The target is a TusA family sulfurtransferase from Actinomycetes.

Target sequence: MNLELDCRGLLCPLPVIKLAKALPTVAVGDTVTVLADDPAAATDIAAWCRMRAQELVSAAENTYVVRRLS

Starting nanobody, numbered sequentially along the chain: EVQLVESGGGVVQPGGSLRLSCAASGFTLSTYSLYWYRQAAGIERELIASITSRGSTFYVDSVKGRFTISRDNSENTMYLQMNSLRAEDTGLYYCAAFRFGLSPDPYDFEFYWGQGTLVTVSS

Folding the sequences together gives this model.
């Protein structure tokens, strides 16, 4: 299952906060895709995944795919 | 009281330099990711540079090679050295600080904005 969060137009830290709220709502192994145009989102999401041991599957300019591992 | 306070803005001619400071009070910057954003008239606030708690830096293309972000944890301050300034660099410059909290709760985080310092580049 994939959930998509449209965070375009939102500034740090809102994209990563919305991701953090949404990831527990999907099953382990599922993904959440975040759309964000603030480049700070790349740093924020990567740091969050690292700290919480979740997988950053891909990170393109405005699109971040995170898989729930726990 | 927790605050970020920018300083160092002013009026400068094209080609000039300014150094901005972002001083924290009420908390310690050492574990935060730090950011500089700017807002020109009629434009949304945009990221221009960032530095992680471990010292890794990022710059948007429009400032790369001209601006340098740094942090001094002993002074609880972040800096932005701006060289070769251009008219399009005019705007309000904001610092921001962000970290996730120490607990395993994914919603545990801290985020602060400064109030902004004005940079005007004009001949």
């Amino acid at each position: 299952m994939n959930l998509e969060l449209d965070c375009r137009g939102l500034l740090c830290p809102l994209p990563v906060i919305k991701l953090a709220k949404a990831l527990p709502t999907v099953a382990v192994g599922d993904t959440v895709t975040v759309l964000a145009d603030d480049p700070a989102a790349a740093t924020d999401i990567a740091a969050w995944c690292r700290m919480r041991a979740q997988e950053l599957v891909s990170a393109a300019e405005n699109t971040y795919v995170v898989r729930r591992l726990s | 009281e927790v605050q970020l306070v920018e300083s160092g803005g002013g009026v400068v001619q094209p080609g000039g330099s300014l150094r901005l400071s972002c001083a924290a009070s009420g908390f310690t910057l050492s574990t935060y990711s730090l950011y500089w954003y700017r807002q020109a008239a009629g434009i949304e606030r945009e990221l221009i540079a960032s530095i992680t708690s471990r010292g890794s830096t990022f710059y948007v293309d429009s400032v790369k090679g001209r601006f340098t972000i740094s942090r001094d944890n002993s002074e609880n301050t972040m800096y932005l050295q701006m060289n070769s300034l251009r008219a399009e660099d005019t705007g309000l410059y904001y610092c921001a600080a962000f970290r996730f909290g120490l607990s395993p709760d994914p919603y545990d985080f801290e985020f602060y904005w400064g109030q902004g310092t004005l940079v005007t580049v004009s001949s």

All structures and binding outcomes here are predictions from modeled complexes, not measurements.

Q: Does the nanobody hold the target more tightly after editing tyrosine 35 to isoleucine, phenylalanine 98 to tyrosine and tyrosine 107 to valine?

A: Seemingly not; its predicted grip loosens greatly, so the starting design remains the reference for the next trial. There, Tyr35 hydrogen-bonds to target Asp44, Phe98 lies against target Pro13, Val16 and Asp44, and Tyr107 touches target Lys21. The variant cannot be placed reliably, and no single edit can be blamed.

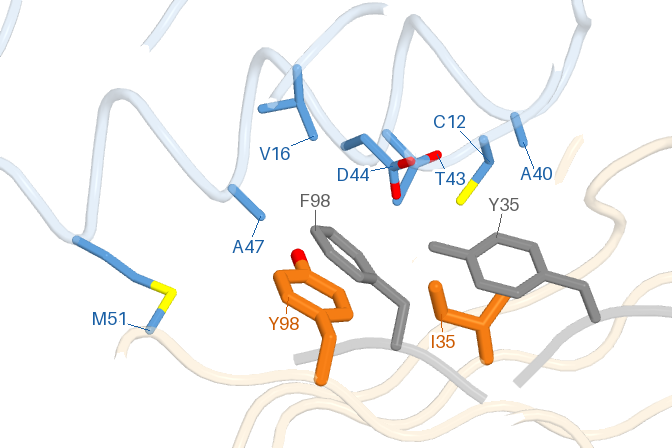
Tyrosine 35 to isoleucine and phenylalanine 98 to tyrosine, old side chains gray and new ones orange, with target residues including Cys12, Val16 and Asp44 in blue. These views use one predicted model apiece and draw its polar contacts as dashes; only those that persist from model to model count as bonds in the text.

Q: Does threonine 52 to proline make the binder stick better?

A: Yes, predicted binding improves, and this becomes the reference. In CDR2, Thr52 only grazes target Thr43, and Pro52 makes no lasting contact. The contacts do not explain the gain, though proline may steady the loop.

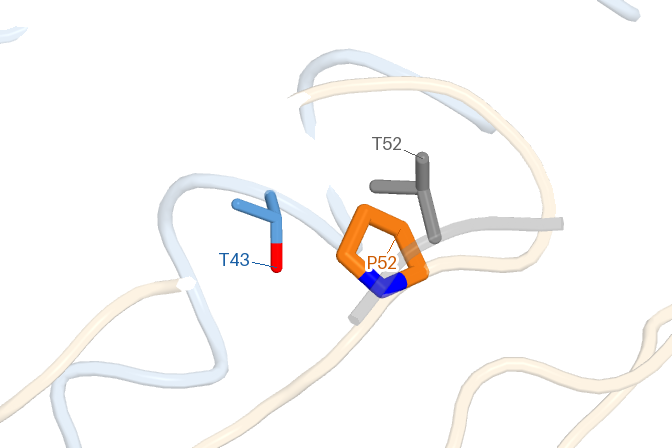
Threonine 52 to proline, with target Thr43.

Q: Does the tyrosine 107 to tryptophan variant bind more tightly than the reference?

A: No, far less tightly in the model, so the edit is dropped. In CDR3, Tyr107 rests against target Lys21 and hydrogen-bonds to it. Tryptophan yields no dependable complex, perhaps because its bulkier ring has no oxygen to offer the lysine.

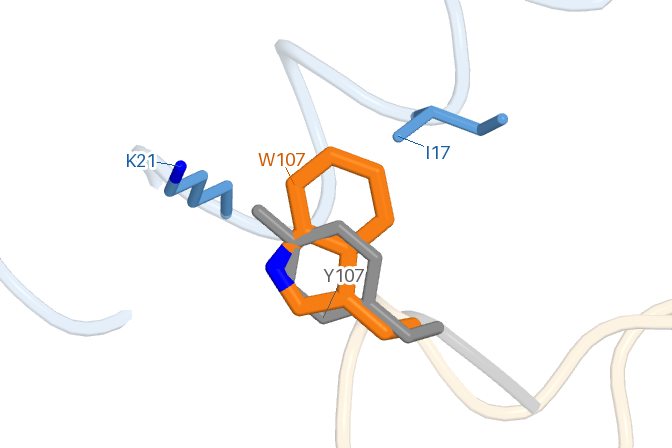
Tyrosine 107 to tryptophan, with target Ile17 and Lys21.

Q: Does the grip tighten with threonine 31 to aspartate, leucine 102 to serine and tyrosine 107 to aspartate?

A: Seemingly not; it is predicted to loosen sharply, and the reference stands. Asp107 forms a salt bridge with target Lys21, position 31 still has no stable contact, and position 102 still skims target Arg52. Elsewhere, binder Tyr37 loses its packing against target Asp38, and binder Phe111 leaves target Cys12. Which edit causes this is unclear.

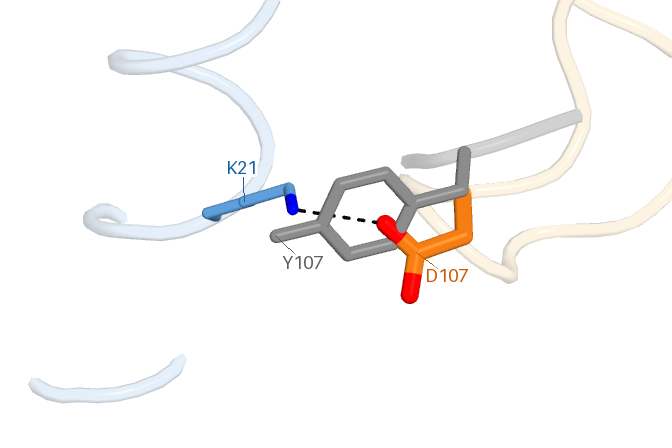
Tyrosine 107 to aspartate, with target Lys21.

Q: In your view, does serine 50 to aspartate help the binder stick?

A: Yes, it improves computed binding and is carried forward. Ser50 in CDR2 has no regular partner, whereas Asp50 hydrogen-bonds to target Thr43 and sits against it. Binder Pro52 now reaches that threonine too, and binder Tyr35 settles against target Asp44. The longer side chain probably helps by bringing an acceptor to the threonine's hydroxyl.

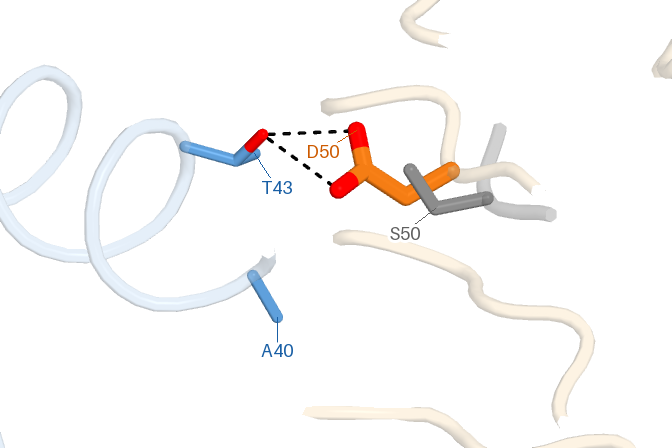
Serine 50 to aspartate, with target Ala40 and Thr43.

Q: With proline 104 to glycine, is binding tighter than in the reference?

A: No, it is predicted to be far weaker, so proline stays. Either residue only brushes target Arg52, but binder Tyr107 loses its hydrogen bond to target Lys21. Flexible glycine may relax a CDR3 shape that positions other side chains.

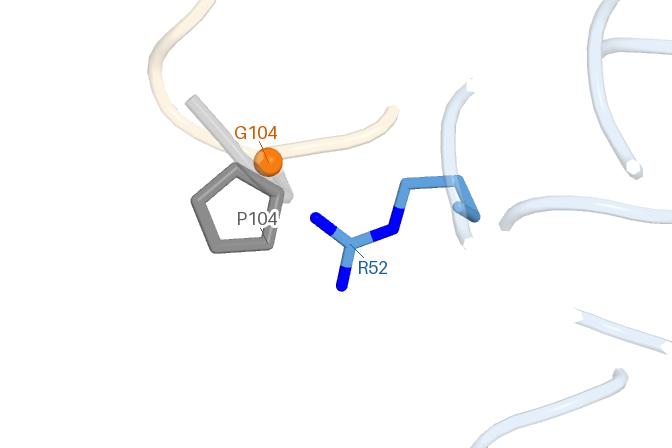
Proline 104 to glycine, with target Arg52.

Q: Does the binder hold on more firmly with phenylalanine 58 to glycine, phenylalanine 98 to isoleucine and phenylalanine 111 to valine?

A: Apparently not; the modeled hold is much looser, and all three edits are discarded. Phe58 covers target Pro39, Phe98 meets target Pro13, Val16, Ile17 and Asp44, and Phe111 covers target Cys12 and Pro13. Without these rings no convincing arrangement emerges, plausibly because so much nonpolar surface disappears at once.

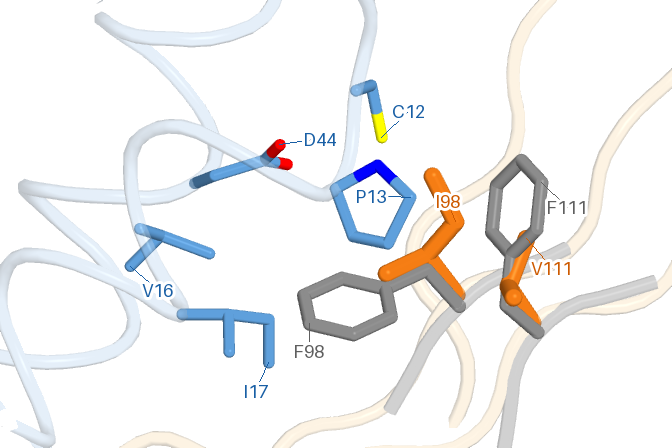
Phenylalanine 98 to isoleucine and phenylalanine 111 to valine, overlaid on the earlier design's pose, with target Cys12, Pro13, Val16, Ile17 and Asp44.

Q: Do tyrosine 107 to aspartate, phenylalanine 109 to tyrosine and phenylalanine 111 to histidine make the binder stick better?

A: Yes, predicted binding improves, and all three enter the reference. Asp107 replaces a hydrogen bond and packing with a salt bridge to target Lys21. Tyr109 keeps the contact with target Ile17, while His111 keeps target Pro13 but not Cys12. Binder Trp113 gains target Leu11, and binder Phe98 slips off target Ile17 and Asp44. Charge pairing may contribute, but the same bridge appears in an earlier losing trial, and no edit is isolated here.

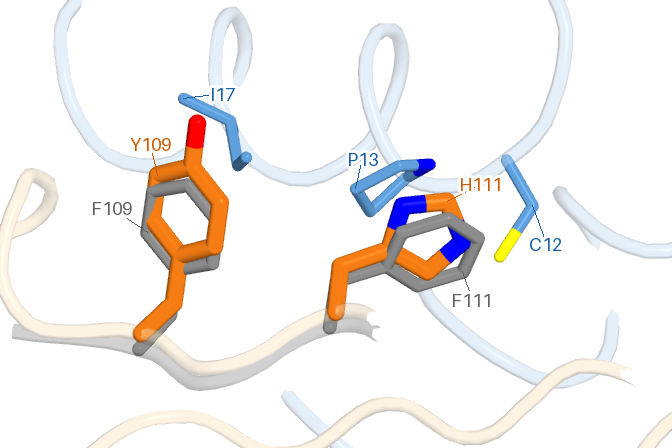
Phenylalanine 109 to tyrosine and phenylalanine 111 to histidine, with target Cys12, Pro13 and Ile17.

Q: Does the tyrosine 109 to arginine variant bind more tightly than the reference?

A: No, far less tightly by prediction, so Tyr109 remains. Its ring lies on target Ile17, whereas the arginine variant has no well-defined placement. A flexible, charged side chain probably makes a poor cover for this hydrophobic residue.

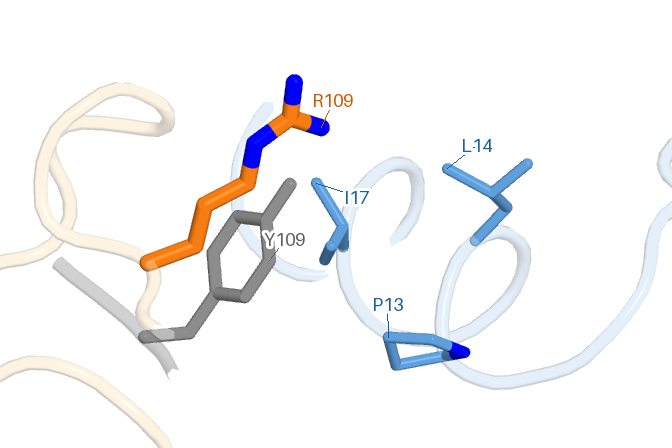
Tyrosine 109 to arginine, with target Pro13, Leu14 and Ile17.

Q: Is the hold firmer with aspartate 50 to glutamine, serine 103 to glutamine and histidine 111 to phenylalanine?

A: Seemingly not; the computed grip loosens, and the reference is unchanged. Gln50 hydrogen-bonds to target Asp44 as well as Thr43, and Gln103 preserves a backbone hydrogen bond to target Arg52. Phe111 regains target Cys12, and binder Phe98 adds target Cys12 and Ile17. However, binder Arg54 loses a backbone hydrogen bond to target Arg50. With these gains beside that loss, the contacts do not readily explain the decline.

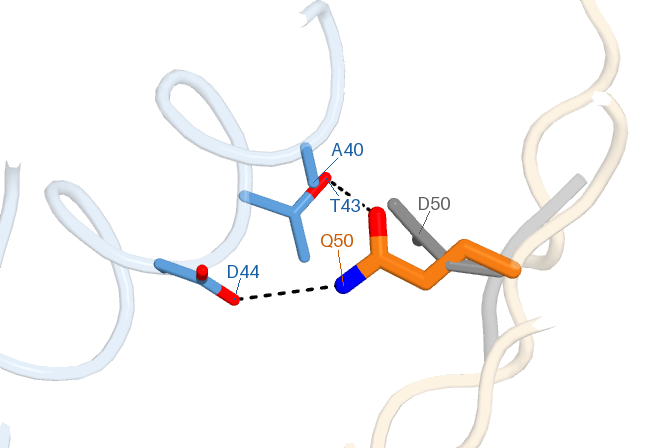
Aspartate 50 to glutamine, with target Ala40, Thr43 and Asp44.

Q: Would you expect better sticking from phenylalanine 98 to tyrosine, proline 104 to tyrosine and tyrosine 109 to phenylalanine?

A: No, modeled binding becomes much worse, and none is kept. In the reference, Phe98 sits on target Pro13 and Val16, Pro104 grazes target Arg52, and Tyr109 covers target Ile17. The variant gives no trustworthy contacts to compare. A hydroxyl in a nonpolar patch or a reshaped loop could be responsible.

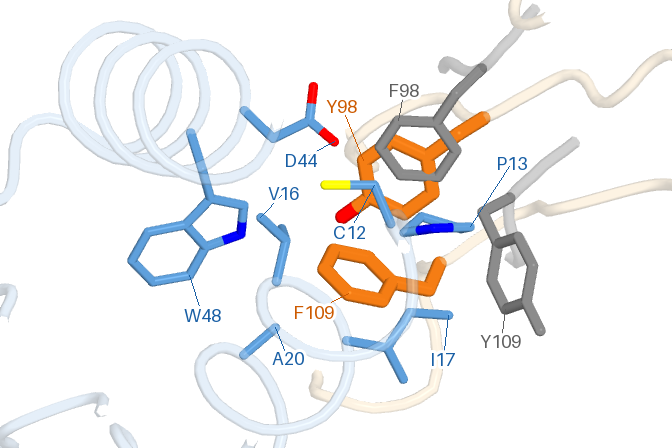
Phenylalanine 98 to tyrosine and tyrosine 109 to phenylalanine, with target residues including Pro13, Val16 and Ile17.

Q: Do aspartate 50 to arginine, glycine 101 to methionine and aspartate 107 to tryptophan give tighter binding than the reference?

A: No, predicted binding is far weaker, and the reference stays. The edits remove the carboxylates that engage target Thr43 and Lys21, and add bulk where Gly101 skims target Arg52. Lost polar pairing or crowding might explain why the model cannot settle on a complex.

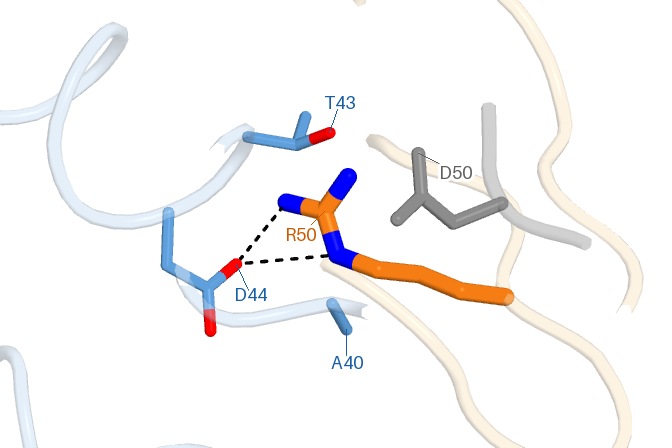
Aspartate 50 to arginine, with target Ala40, Thr43 and Asp44.

Q: Does the binder grip more tightly with aspartate 50 to serine, proline 52 to serine and tyrosine 109 to phenylalanine?

A: Apparently not; its predicted grip weakens greatly, so the edits are set aside. Phe109 still covers target Ile17, but Ser50 hardly reaches target Thr43 and Ser52 loses it. Binder Tyr35 no longer presses against target Asp44, and binder Arg54 loses its bond to target Arg50. This points toward the CDR2 edits without isolating them.

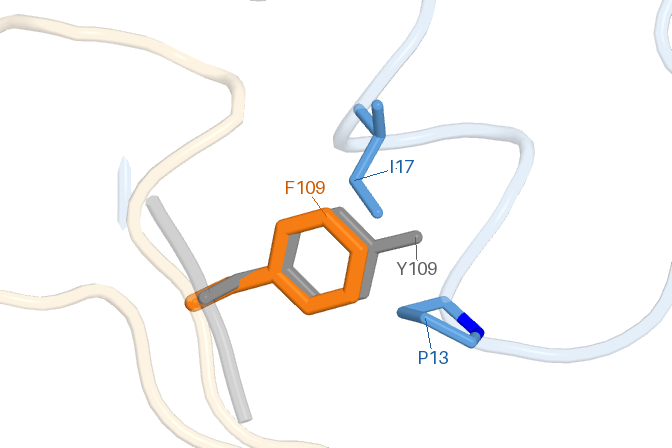
Tyrosine 109 to phenylalanine, with target Pro13 and Ile17.

Q: Does tyrosine 35 to histidine make the binder stick better?

A: No, computed binding is much worse, and tyrosine is retained. From CDR1, Tyr35 contacts target Cys12, Ala40 and Asp44, hydrogen-bonding to the last. His35 only brushes target Cys12 and Asp44, probably because it is too short. Binder Tyr37, Pro52 and Arg54 also lose contacts, suggesting that the tyrosine helps seat its neighbors.

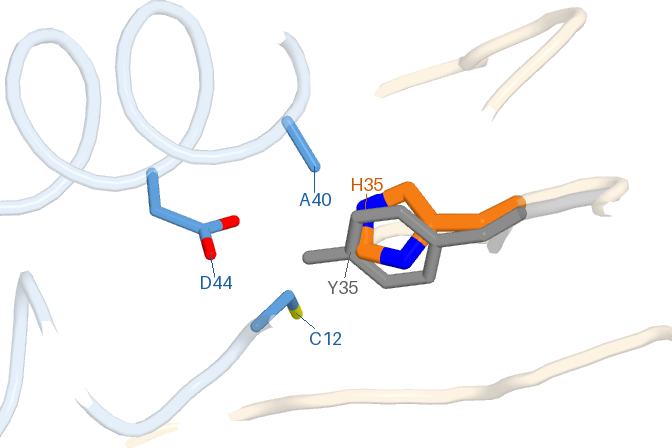
Tyrosine 35 to histidine, with target Cys12, Ala40 and Asp44.

Q: Does the histidine 111 to serine variant bind more tightly than the reference?

A: No, far less tightly in the model, so His111 stays. Its ring rests on target Pro13, as phenylalanine's does, while the serine variant has no reliable placement. Serine is probably too small to cover the proline.

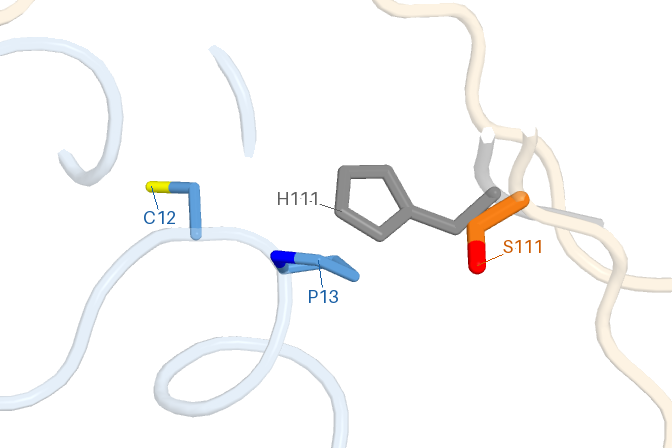
Histidine 111 to serine, with target Cys12 and Pro13.

Q: Does the hold tighten with aspartate 50 to serine, proline 52 to serine and histidine 111 to phenylalanine?

A: Seemingly not; it is predicted to slacken greatly, leaving the reference in place. Phe111 adds target Cys12 and binder Phe98 recovers target Asp44, but neither serine holds target Thr43. Binder Tyr35 and Arg54 lose the same contacts as in the previous trial with these serines, strengthening the suspicion that the pair is costly.

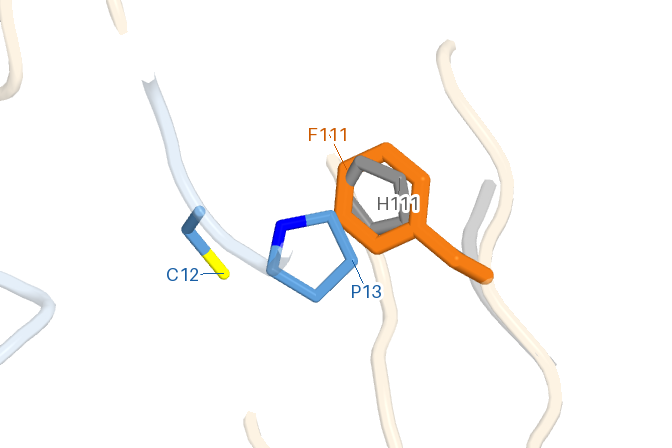
Histidine 111 to phenylalanine, with target Cys12 and Pro13.

Q: In your view, does tyrosine 35 to threonine improve sticking?

A: No, predicted binding is far worse, and the edit is rejected. Tyr35 spans target Cys12, Ala40 and Asp44, whereas threonine gives no credible complex. Threonine also has a hydroxyl, so the ring's reach and surface probably matter.

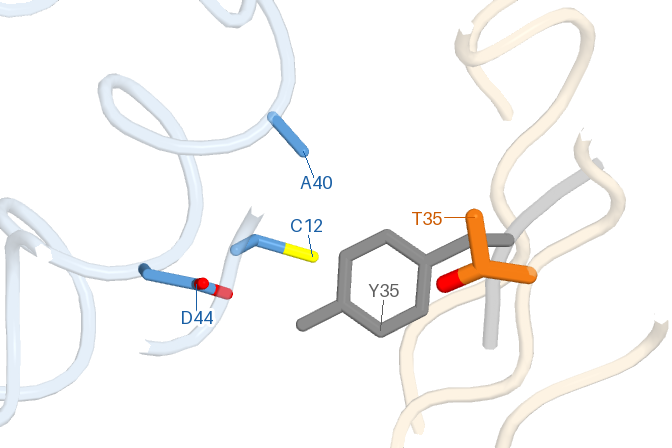
Tyrosine 35 to threonine, with target Cys12, Ala40 and Asp44.

The best design overall carries serine 50 to aspartate, threonine 52 to proline, tyrosine 107 to aspartate, phenylalanine 109 to tyrosine and phenylalanine 111 to histidine. It is predicted to bind far better than the start, through a confidently modeled interface.

Final sequence: EVQLVESGGGVVQPGGSLRLSCAASGFTLSTYSLYWYRQAAGIERELIADIPSRGSTFYVDSVKGRFTISRDNSENTMYLQMNSLRAEDTGLYYCAAFRFGLSPDPDDYEHYWGQGTLVTVSS

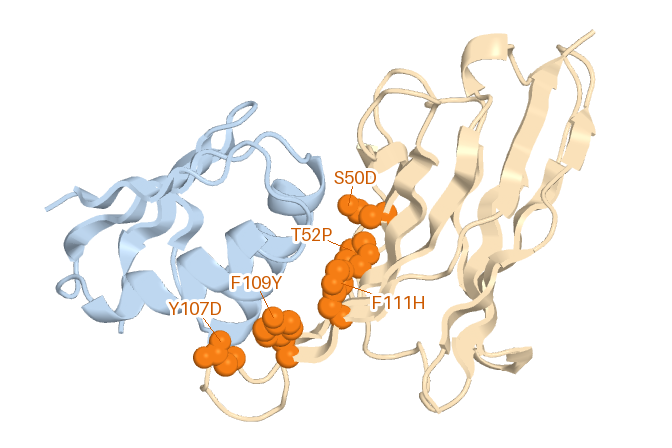
The final complex, with the target pale blue, the binder pale orange and side chains that differ from the start as orange spheres.

The predictions favor a binder that covers this target's nonpolar surface with rings: Phe98 on target Pro13 and Val16, Phe100 on the patch including target Val16, Trp48 and Met51, Tyr109 on target Ile17, and His111 on target Pro13. Binder Trp113 covers target Leu11, while binder Leu47 and Phe58 meet target Pro39.

They also favor polar partners with enough reach: Tyr35 for target Asp44, Tyr37 for target Asp38, Asp50 for target Thr43 and, alongside Tyr109 and His111, Asp107 for target Lys21. Prolines are preferred at binder positions 52 and 104, possibly for loop shape.

Single edits suggest avoiding shorter side chains at binder position 35, glycine at 104, tryptophan at 107, arginine at 109 and serine at 111. Combined edits argue, less specifically, against replacing Phe98 or placing serines at both 50 and 52.